Engineer: The target is the Ubiquitin 3 binding protein But2 C-terminal domain-containing protein from Sordariomycetidae, possibly just one domain of it: MQFTTIVLSVLSAAAAVSAAPAQQQKRACEVKYPNALGFPINFHISKDATSNVPNDISFTIPANARGPCSLVYQFPVGTPITTTGNPALNIKALDGPATGSIVGTATFVADGQLHTINSFACRTTMGFELSIAGEAGSVNFSEVQGTGLWMTYNC

The starting minibinder is: QPPKYDNPLYFFRMFMKKRGVEVTPEMRELFFEFLKEEPPKDYTEEGMNRYAEKMARRIREEMRRRQQ

Predicted complex (target, then binder):
Amino acid sequence: MQFTTIVLSVLSAAAAVSAAPAQQQKRACEVKYPNALGFPINFHISKDATSNVPNDISFTIPANARGPCSLVYQFPVGTPITTTGNPALNIKALDGPATGSIVGTATFVADGQLHTINSFACRTTMGFELSIAGEAGSVNFSEVQGTGLWMTYNC
Amino acid sequence: QPPKYDNPLYFFRMFMKKRGVEVTPEMRELFFEFLKEEPPKDYTEEGMNRYAEKMARRIREEMRRRQQ
């Protein structure tokens, strides 16, 4: 097991009373990237009058992981995200107690900020379906480490 | 535009659904283990159909073996 030591307060804001810290971070949250990372993970999510094409993403979480397991996304500024129509996405759970339910929404933007879709009790396998929420639209991007979706745990 | 077949899990889930089988969490875990071992080489519709059929057989065999 690797321990990543992060100076806990450090230069954290002068204010120290900053509402943000940051954190505490003798350890950062652990990160789990999608199962197919390292192969083409190209998302082509679309919907129009005659077709509806969701895409899937899945994660394998260590059996000893402590919750919550949070689904997040981040697209660095300048990341190509090609969209048409209404690009808002529904995220549906494919397993666990919320199977079949929409567990979050997202509109991907390359703003460089970390966004949390939702948090869950950790399970060894966590699968999700991304689909166009509105009547028509498309979202296309490539998932790589550090760009796109991942899960955090052991925070 | 790349074909919609380059998201293998989604393709596999739809392939199985058309055949009356819902992909379970165990099947998903096995799918990704086998994907790492042997990725698709042909991302056309025909190639992905062959790949999905192969993966379905490998998964069924492994699940049967685990129940023994």
């Amino acid at each position: 097991m690797q321990f990543t030591t992060i100076v806990l307060s450090v230069l954290s804001a002068a204010a120290a009373v900053s509402a943000a810290p940051a954190q505490q971070q003798k350890r950062a949250c652990e990160v789990k990237y999608p199962n197919a990372l390292g192969f083409p993970i190209n998302f082509h999510i679309s919907k129009d009058a005659t077709s509806n094409v969701p895409n899937d993403i899945s994660f394998t979480i260590p059996a000893n992981a402590r919750g919550p397991c949070s689904l997040v996304y981040q697209f660095p500024v300048g990341t190509p995200i090609t969209t048409t129509g209404n690009p808002a996405l529904n995220i549906k759970a494919l397993d666990g107690p919320a199977t079949g339910s929409i567990v979050g929404t997202a509109t991907f933007v390359a703003d460089g900020q970390l966004h949390t879709i939702n948090s869950f009790a950790c399970r060894t396998t966590m699968g999700f379906e991304l689909s166009i929420a509105g009547e028509a639209g498309s979202v296309n991007f490539s998932e790589v480490q550090g760009t796109g979706l991942w899960m955090t745990y052991n925070c | 535009q790349p074909p919609k077949y380059d998201n293998p899990l989604y393709f596999f889930r739809m392939f199985m659904k058309k055949r009356g089988v819902e992909v379970t969490p165990e099947m998903r875990e096995l799918f990704f283990e086998f994907l790492k071992e042997e990725p698709p080489k042909d991302y056309t519709e025909e190639g992905m159909n062959r790949y999905a059929e192969k993966m379905a057989r490998r998964i069924r065999e492994e699940m049967r073996r685990r129940q023994q």

Analyst: All structures and effects of mutations here are inferred from computed predictions, not measured.

Engineer: In the first trial, does K4E+K36E weaken the binder's hold on the target?

Analyst: Yes, the predicted hold is reduced. Binder K4 rests against target V53, while K36 has no stable contact. With both charges reversed, the binder cannot be placed reliably, so neither mutation can be singled out. The starting design remains the parent sequence.

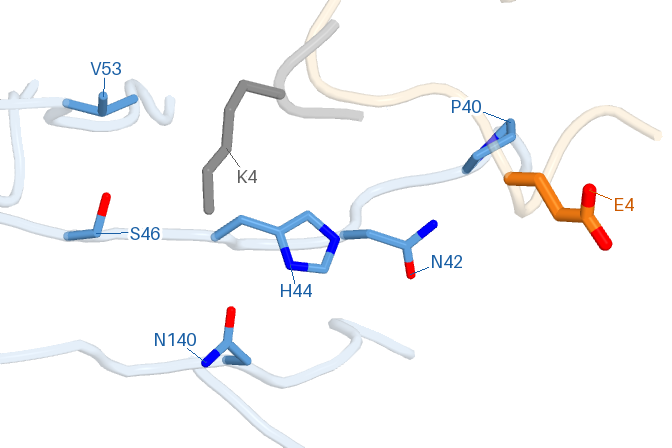
K4E laid onto the earlier pose near target H44 and V53, with the old side chain gray, the new one orange and target residues blue. In every panel, a dashed line is a polar contact in that particular model; a bond that most other predictions lack is treated as absent in the text.

Engineer: Is L35G good or bad for binding?

Analyst: Very good, by prediction. Binder L35, in the second helix, leans on target F39, whereas glycine only grazes target L37. Binder P8 and F31 now reach L37 too, and L9 meets target I57, though F32 leaves target S58. Removing the side chain may let the binder settle more closely around L37. This becomes the parent sequence.

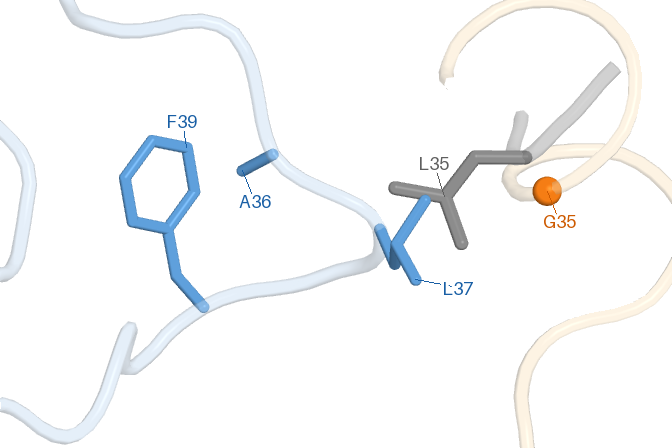
L35G with target A36, L37 and F39.

Engineer: Does D6S+L9F compromise binding relative to the parent sequence?

Analyst: Yes, it is predicted to. In the binder's opening loop, D6 touches target N42 and hydrogen-bonds to target H44, but serine keeps only N42. In the first helix, phenylalanine retains the leucine's contact with target D56 and loses I57. New contacts elsewhere, including a hydrogen bond from binder R28 to target T125, apparently don't compensate. The pair is dropped.

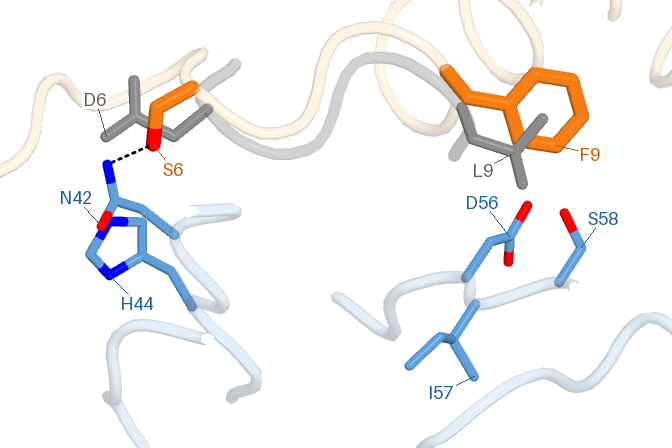
D6S+L9F with target N42, H44, D56 and I57.

Engineer: Which way does F32S shift affinity?

Analyst: Sharply downward, in the prediction. Binder F32 lies across the target loop of N35, A36 and L37, and with serine no dependable binding arrangement emerges. A side chain this small and polar may offer the loop too little nonpolar surface. F32 stays.

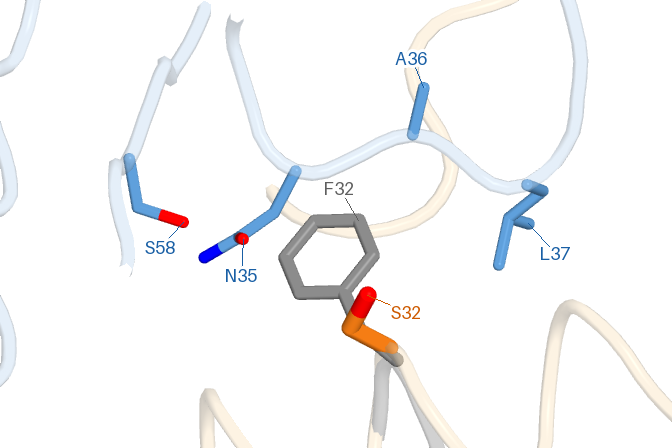
F32S with target N35, A36, L37 and S58.

Engineer: Say whether L9D+F32L raises binding.

Analyst: It doesn't; predicted binding falls steeply. Binder D9 loses target I57 and only brushes target D56, whose like charge may repel it. Binder L32 keeps target N35 and A36 but misses L37. The salt bridge from binder R28 to target D95 also goes, along with binder P25's contacts. Either mutation could be responsible, and neither is kept.

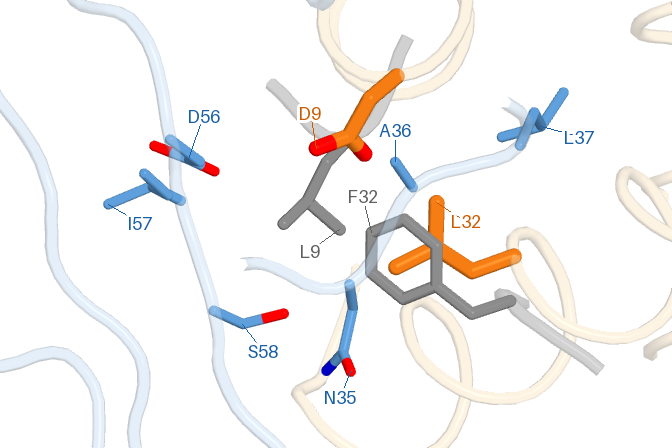
L9D+F32L with target N35, A36, L37, D56 and I57.

Engineer: Does N7W loosen the binder's hold?

Analyst: Yes, the modelled hold is much weaker. Binder N7 sits against target N55 and hydrogen-bonds to the backbone of target D56. Tryptophan loses that bond and merely skims target N42, F43 and N55, while binder L9 loses target I57. The site seems to suit a compact polar group that can reach the strand's backbone, so N7 stays.

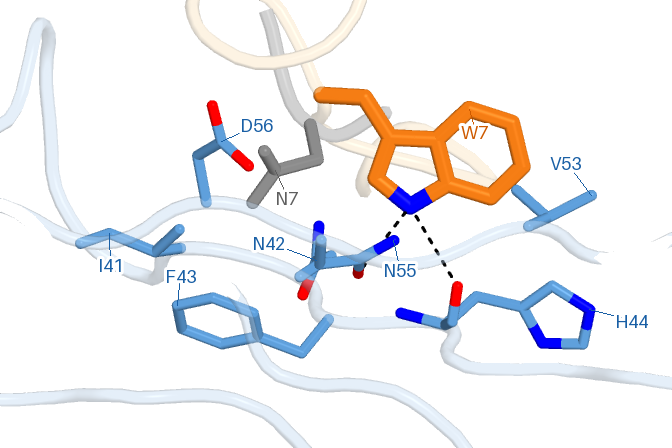
N7W with target N42, F43, N55 and D56.

Engineer: Good or bad for binding: P3S+P25D?

Analyst: Bad, according to the prediction. Binder S3 makes fuller contact with target H44 than proline does. At binder position 25, between the helices, aspartate still touches target D95 and T125 but brings a negative charge close to D95. Repulsion is a plausible cause, though the pairing prevents a firm assignment. The parent sequence stands.

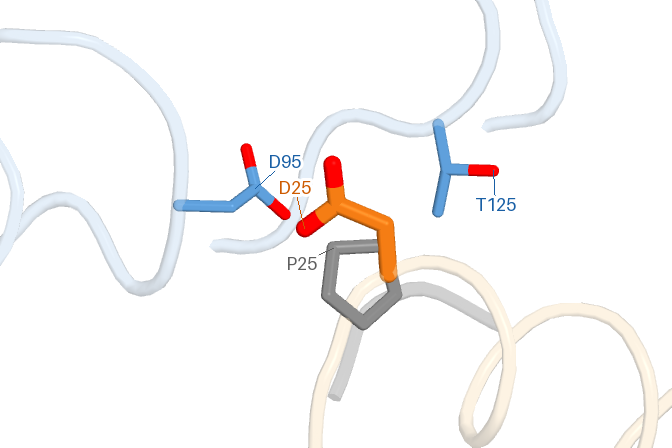
P25D with target D95 and T125.

Engineer: Does F32T compromise binding?

Analyst: No, it is predicted to roughly match the parent sequence. Threonine keeps only target N35 from the loop, while binder K36 settles against target A36. The ring is therefore dispensable here. Threonine's extra methyl group might matter, but the contacts don't explain why it fares so much better than serine. With no gain, F32 is retained.

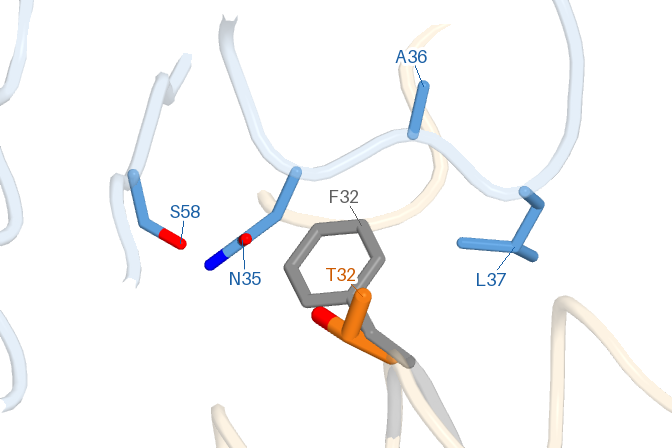
F32T with target N35, A36, L37 and S58.

Engineer: Predict the direction in which F31Y shifts affinity.

Analyst: Neither direction; affinity is likely about the same. Both rings rest against target L37 from the binder's second helix, and the added hydroxyl finds no new partner. The parent sequence keeps F31.

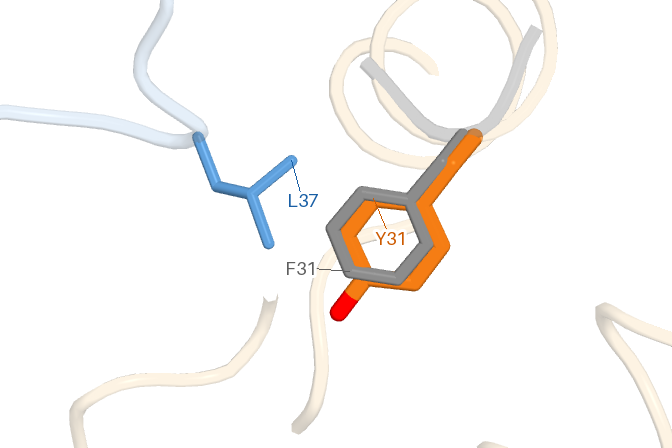
F31Y with target L37.

Engineer: Does G35D+P40A raise binding?

Analyst: It doesn't; it greatly lowers predicted binding. Binder D35 presses a charged group against the hydrophobic target L37, and alanine loses the contact that binder P40 makes with that leucine. Binder F32 regains target S58, but L9 loses target I57. Both mutations plausibly spoil the fit around L37, and both are discarded.

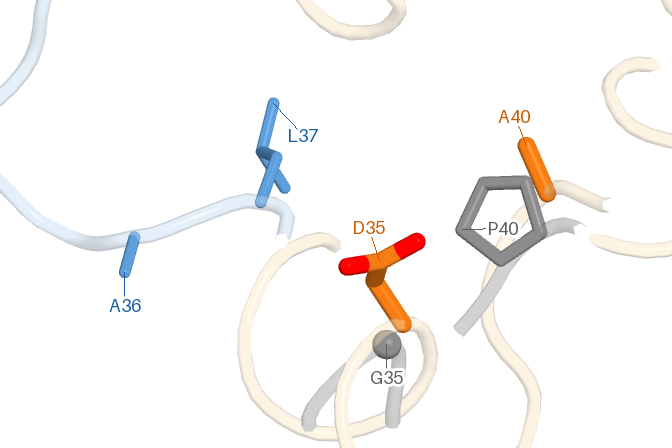
G35D+P40A with target A36 and L37.

Engineer: Does N7I+P40Y reduce how well the binder holds on?

Analyst: Yes, the predicted hold is far weaker, and the binder's placement becomes uncertain. Isoleucine's side chain cannot reproduce the hydrogen bond from binder N7 to the target D56 backbone, and tyrosine replaces the compact proline beside target L37. That fits the earlier result with N7W, without isolating either mutation. Neither is carried forward.

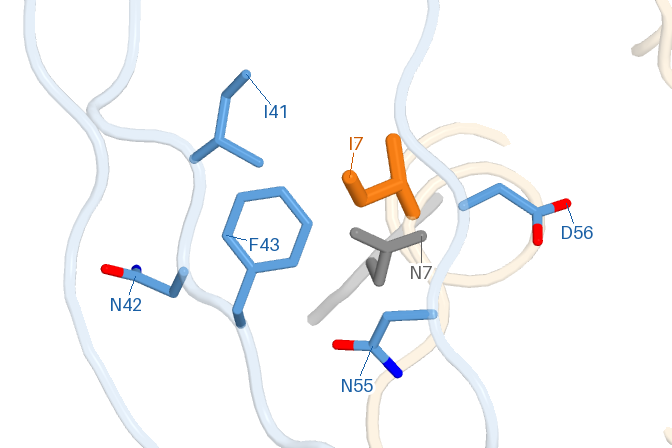
N7I with target N42, F43, N55 and D56.

Engineer: Is E29P+K36L good or bad for binding?

Analyst: Good, in the prediction. Binder K36 only grazes target A36 and L37, whereas leucine sits properly against L37, a natural hydrophobic pairing. Binder P29 touches target T125 as the glutamate does, and binder R28 now reaches T125 too. Proline may also steady the early part of the second helix. The credit can't be divided, and both mutations enter the parent sequence.

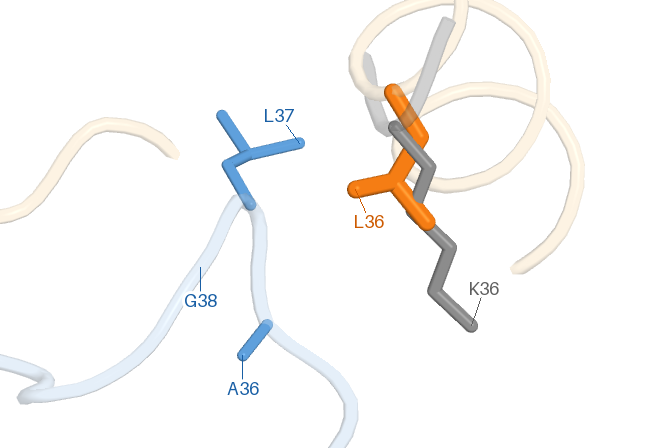
K36L with target A36, L37 and G38.

Engineer: Does P29Q+P40V compromise binding relative to that parent sequence?

Analyst: Yes, severely, by prediction. Binder Q29 trades target T125 for a hydrogen bond to target T60, and V40 has no lasting contact where proline meets target L37. Binder R28 also loses T125, and D6 no longer rests against target H44. The new bond apparently can't offset these losses, so both prolines stay.

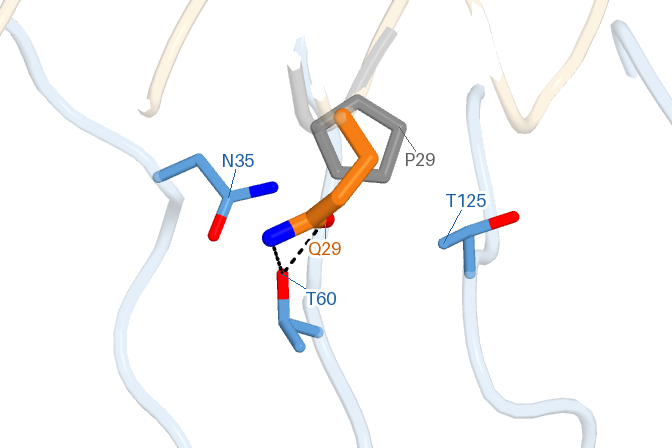
P29Q with target N35, T60 and T125.

Engineer: Which way does D6E+R28F move affinity?

Analyst: Downward; affinity likely drops a long way, and no reliable pose is found. Binder R28 lies along target S58 and T125 and forms a salt bridge with target D95, which phenylalanine cannot do. Glutamate also lengthens the binder side chain that hydrogen-bonds to target H44. Either could matter, and the pair is rejected.

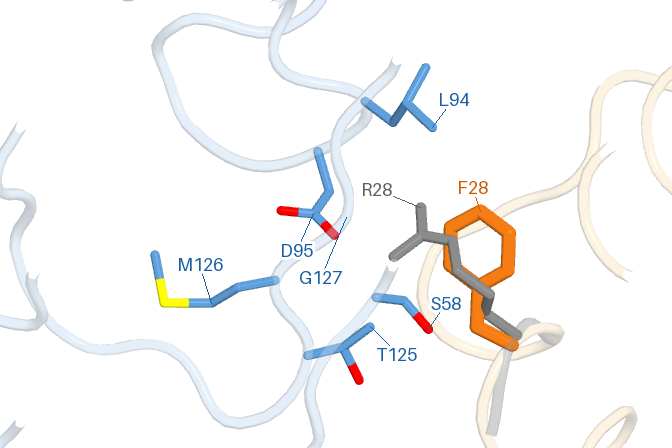
R28F with target S58, D95 and T125.

Engineer: Say whether F15W raises binding.

Analyst: It doesn't; predicted binding is lower. Neither residue at this position in the binder's first helix makes steady contact with the target, yet binder D6 stops resting against target H44. The larger ring may disturb the binder's own fold, but the contacts give no direct explanation. F15 stays.

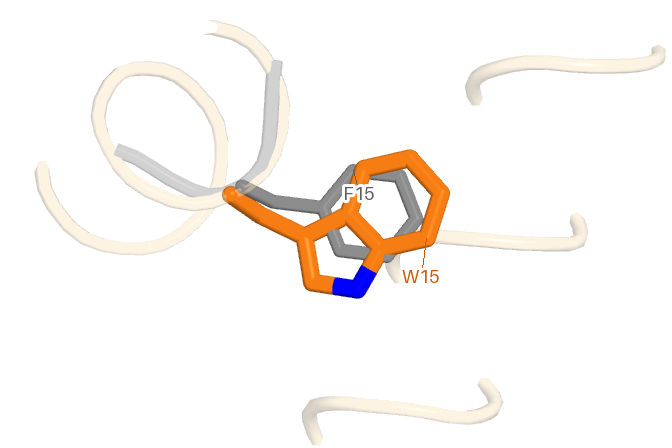
F15W, with no target residue close enough to be drawn.

Engineer: Does D6E+P25F weaken the hold?

Analyst: Yes, the predicted hold is much reduced, and the binder adopts a different pose. Binder P25 normally touches target D95 and makes a backbone hydrogen bond with target T125. F25 instead lies against target Y33, P34 and E143 through Q145, with a backbone bond to target N35. Binder E6 has no stable partner. The new patch seems a poor exchange for the original site, and the parent sequence is unchanged.

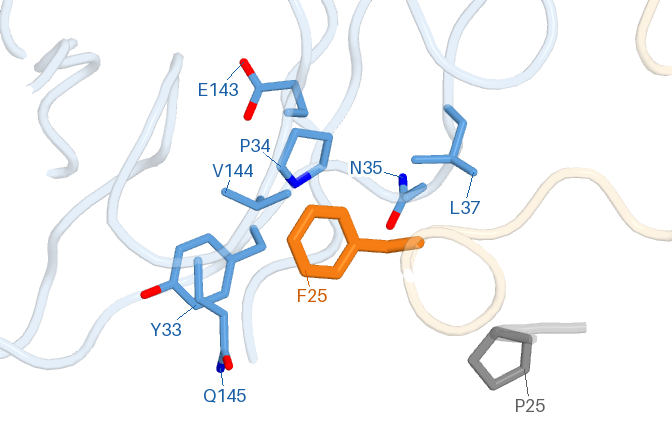
P25F near target Y33, P34, N35 and Q145, with the old binder laid onto the new pose.

Engineer: Good or bad for binding: F32Y+G35S?

Analyst: Very bad, as modelled, with no trustworthy placement of the binder. In the parent sequence, F32 covers target N35, A36, L37 and S58, and G35 lies just beside L37. Each mutation adds bulk and a hydroxyl, which may crowd that loop, though their effects can't be separated. Both are dropped.

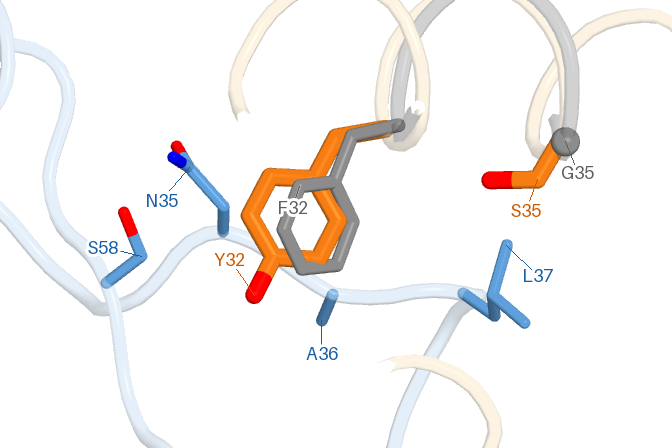
F32Y+G35S with target N35, A36, L37 and S58.

Engineer: Does R13M+R28K compromise binding?

Analyst: Yes, the predicted loss is large. Binder R13 forms salt bridges with target D56 and E129 and touches target L94, but neutral methionine only contacts D56. Binder K28 pairs with D56 instead of target D95. The pose shifts, and binder N7 loses its backbone bond to D56. Keeping a positive charge at 28 isn't enough in this pair, so both arginines remain.

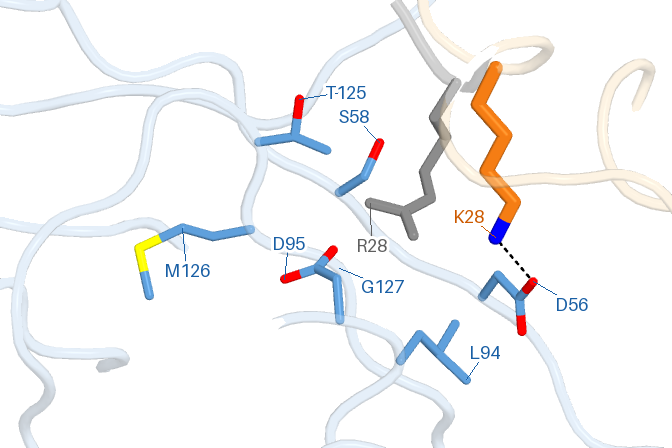
R28K with target D56, S58, D95 and T125.

Engineer: Predict the direction in which D6S+L9P shifts affinity.

Analyst: Upward; affinity likely rises. Binder S6 stays against target H44 without the aspartate's hydrogen bond, P9 touches target D56 as leucine does, and binder P3 loses H44. These contacts don't explain the gain. D6S fared poorly alongside L9F, which hints that proline helps, perhaps by stiffening the start of the first helix, but the parent sequence has also changed since then. Both mutations are kept.

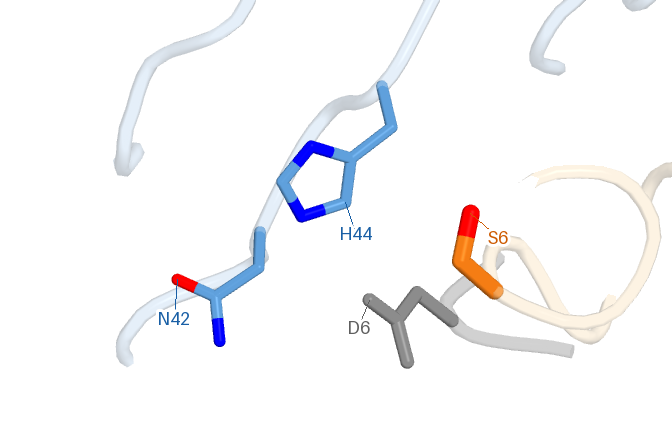
D6S with target N42 and H44.

Engineer: Which design comes out best overall?

Analyst: That one, carrying D6S+L9P+E29P+L35G+K36L. It has a confidently modelled interface and is predicted to bind far better than the start. Its sequence is: QPPKYSNPPYFFRMFMKKRGVEVTPEMRPLFFEFGLEEPPKDYTEEGMNRYAEKMARRIREEMRRRQQ

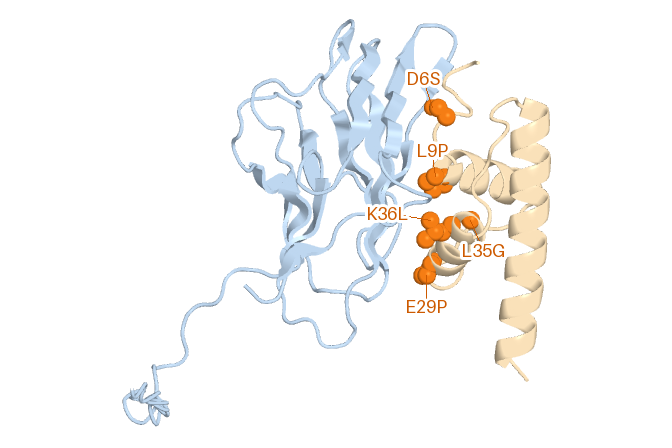
The whole final complex, with the target pale blue, the binder pale orange and side chains that differ from the start as orange spheres.

Engineer: What does this target want from a binder?

Analyst: The predictions favor a nonpolar cradle for target L37, made from binder P8, F31, F32, L36 and P40, with glycine leaving room at 35. Tyrosine at 31 and threonine at 32 are each tolerated, but serine at 32 is not.

Along target N55 and D56, they favor asparagine at binder position 7 for its backbone hydrogen bond, with P9 and Y10 alongside and S6 against target H44. The target's acidic residues are best met by arginines, R13 for D56 and E129 and R28 for D95, while binder P25 and R28 rest against target T125.

The changes to avoid are bulky or hydrophobic residues at binder position 7, acids facing target D56 or D95, a side chain at 35, extra bulk at 15, and replacing P25, P40 or the arginines. Many of those warnings come from paired mutations, so they are less certain than the effects of L35G, N7W and F32S, each predicted on its own.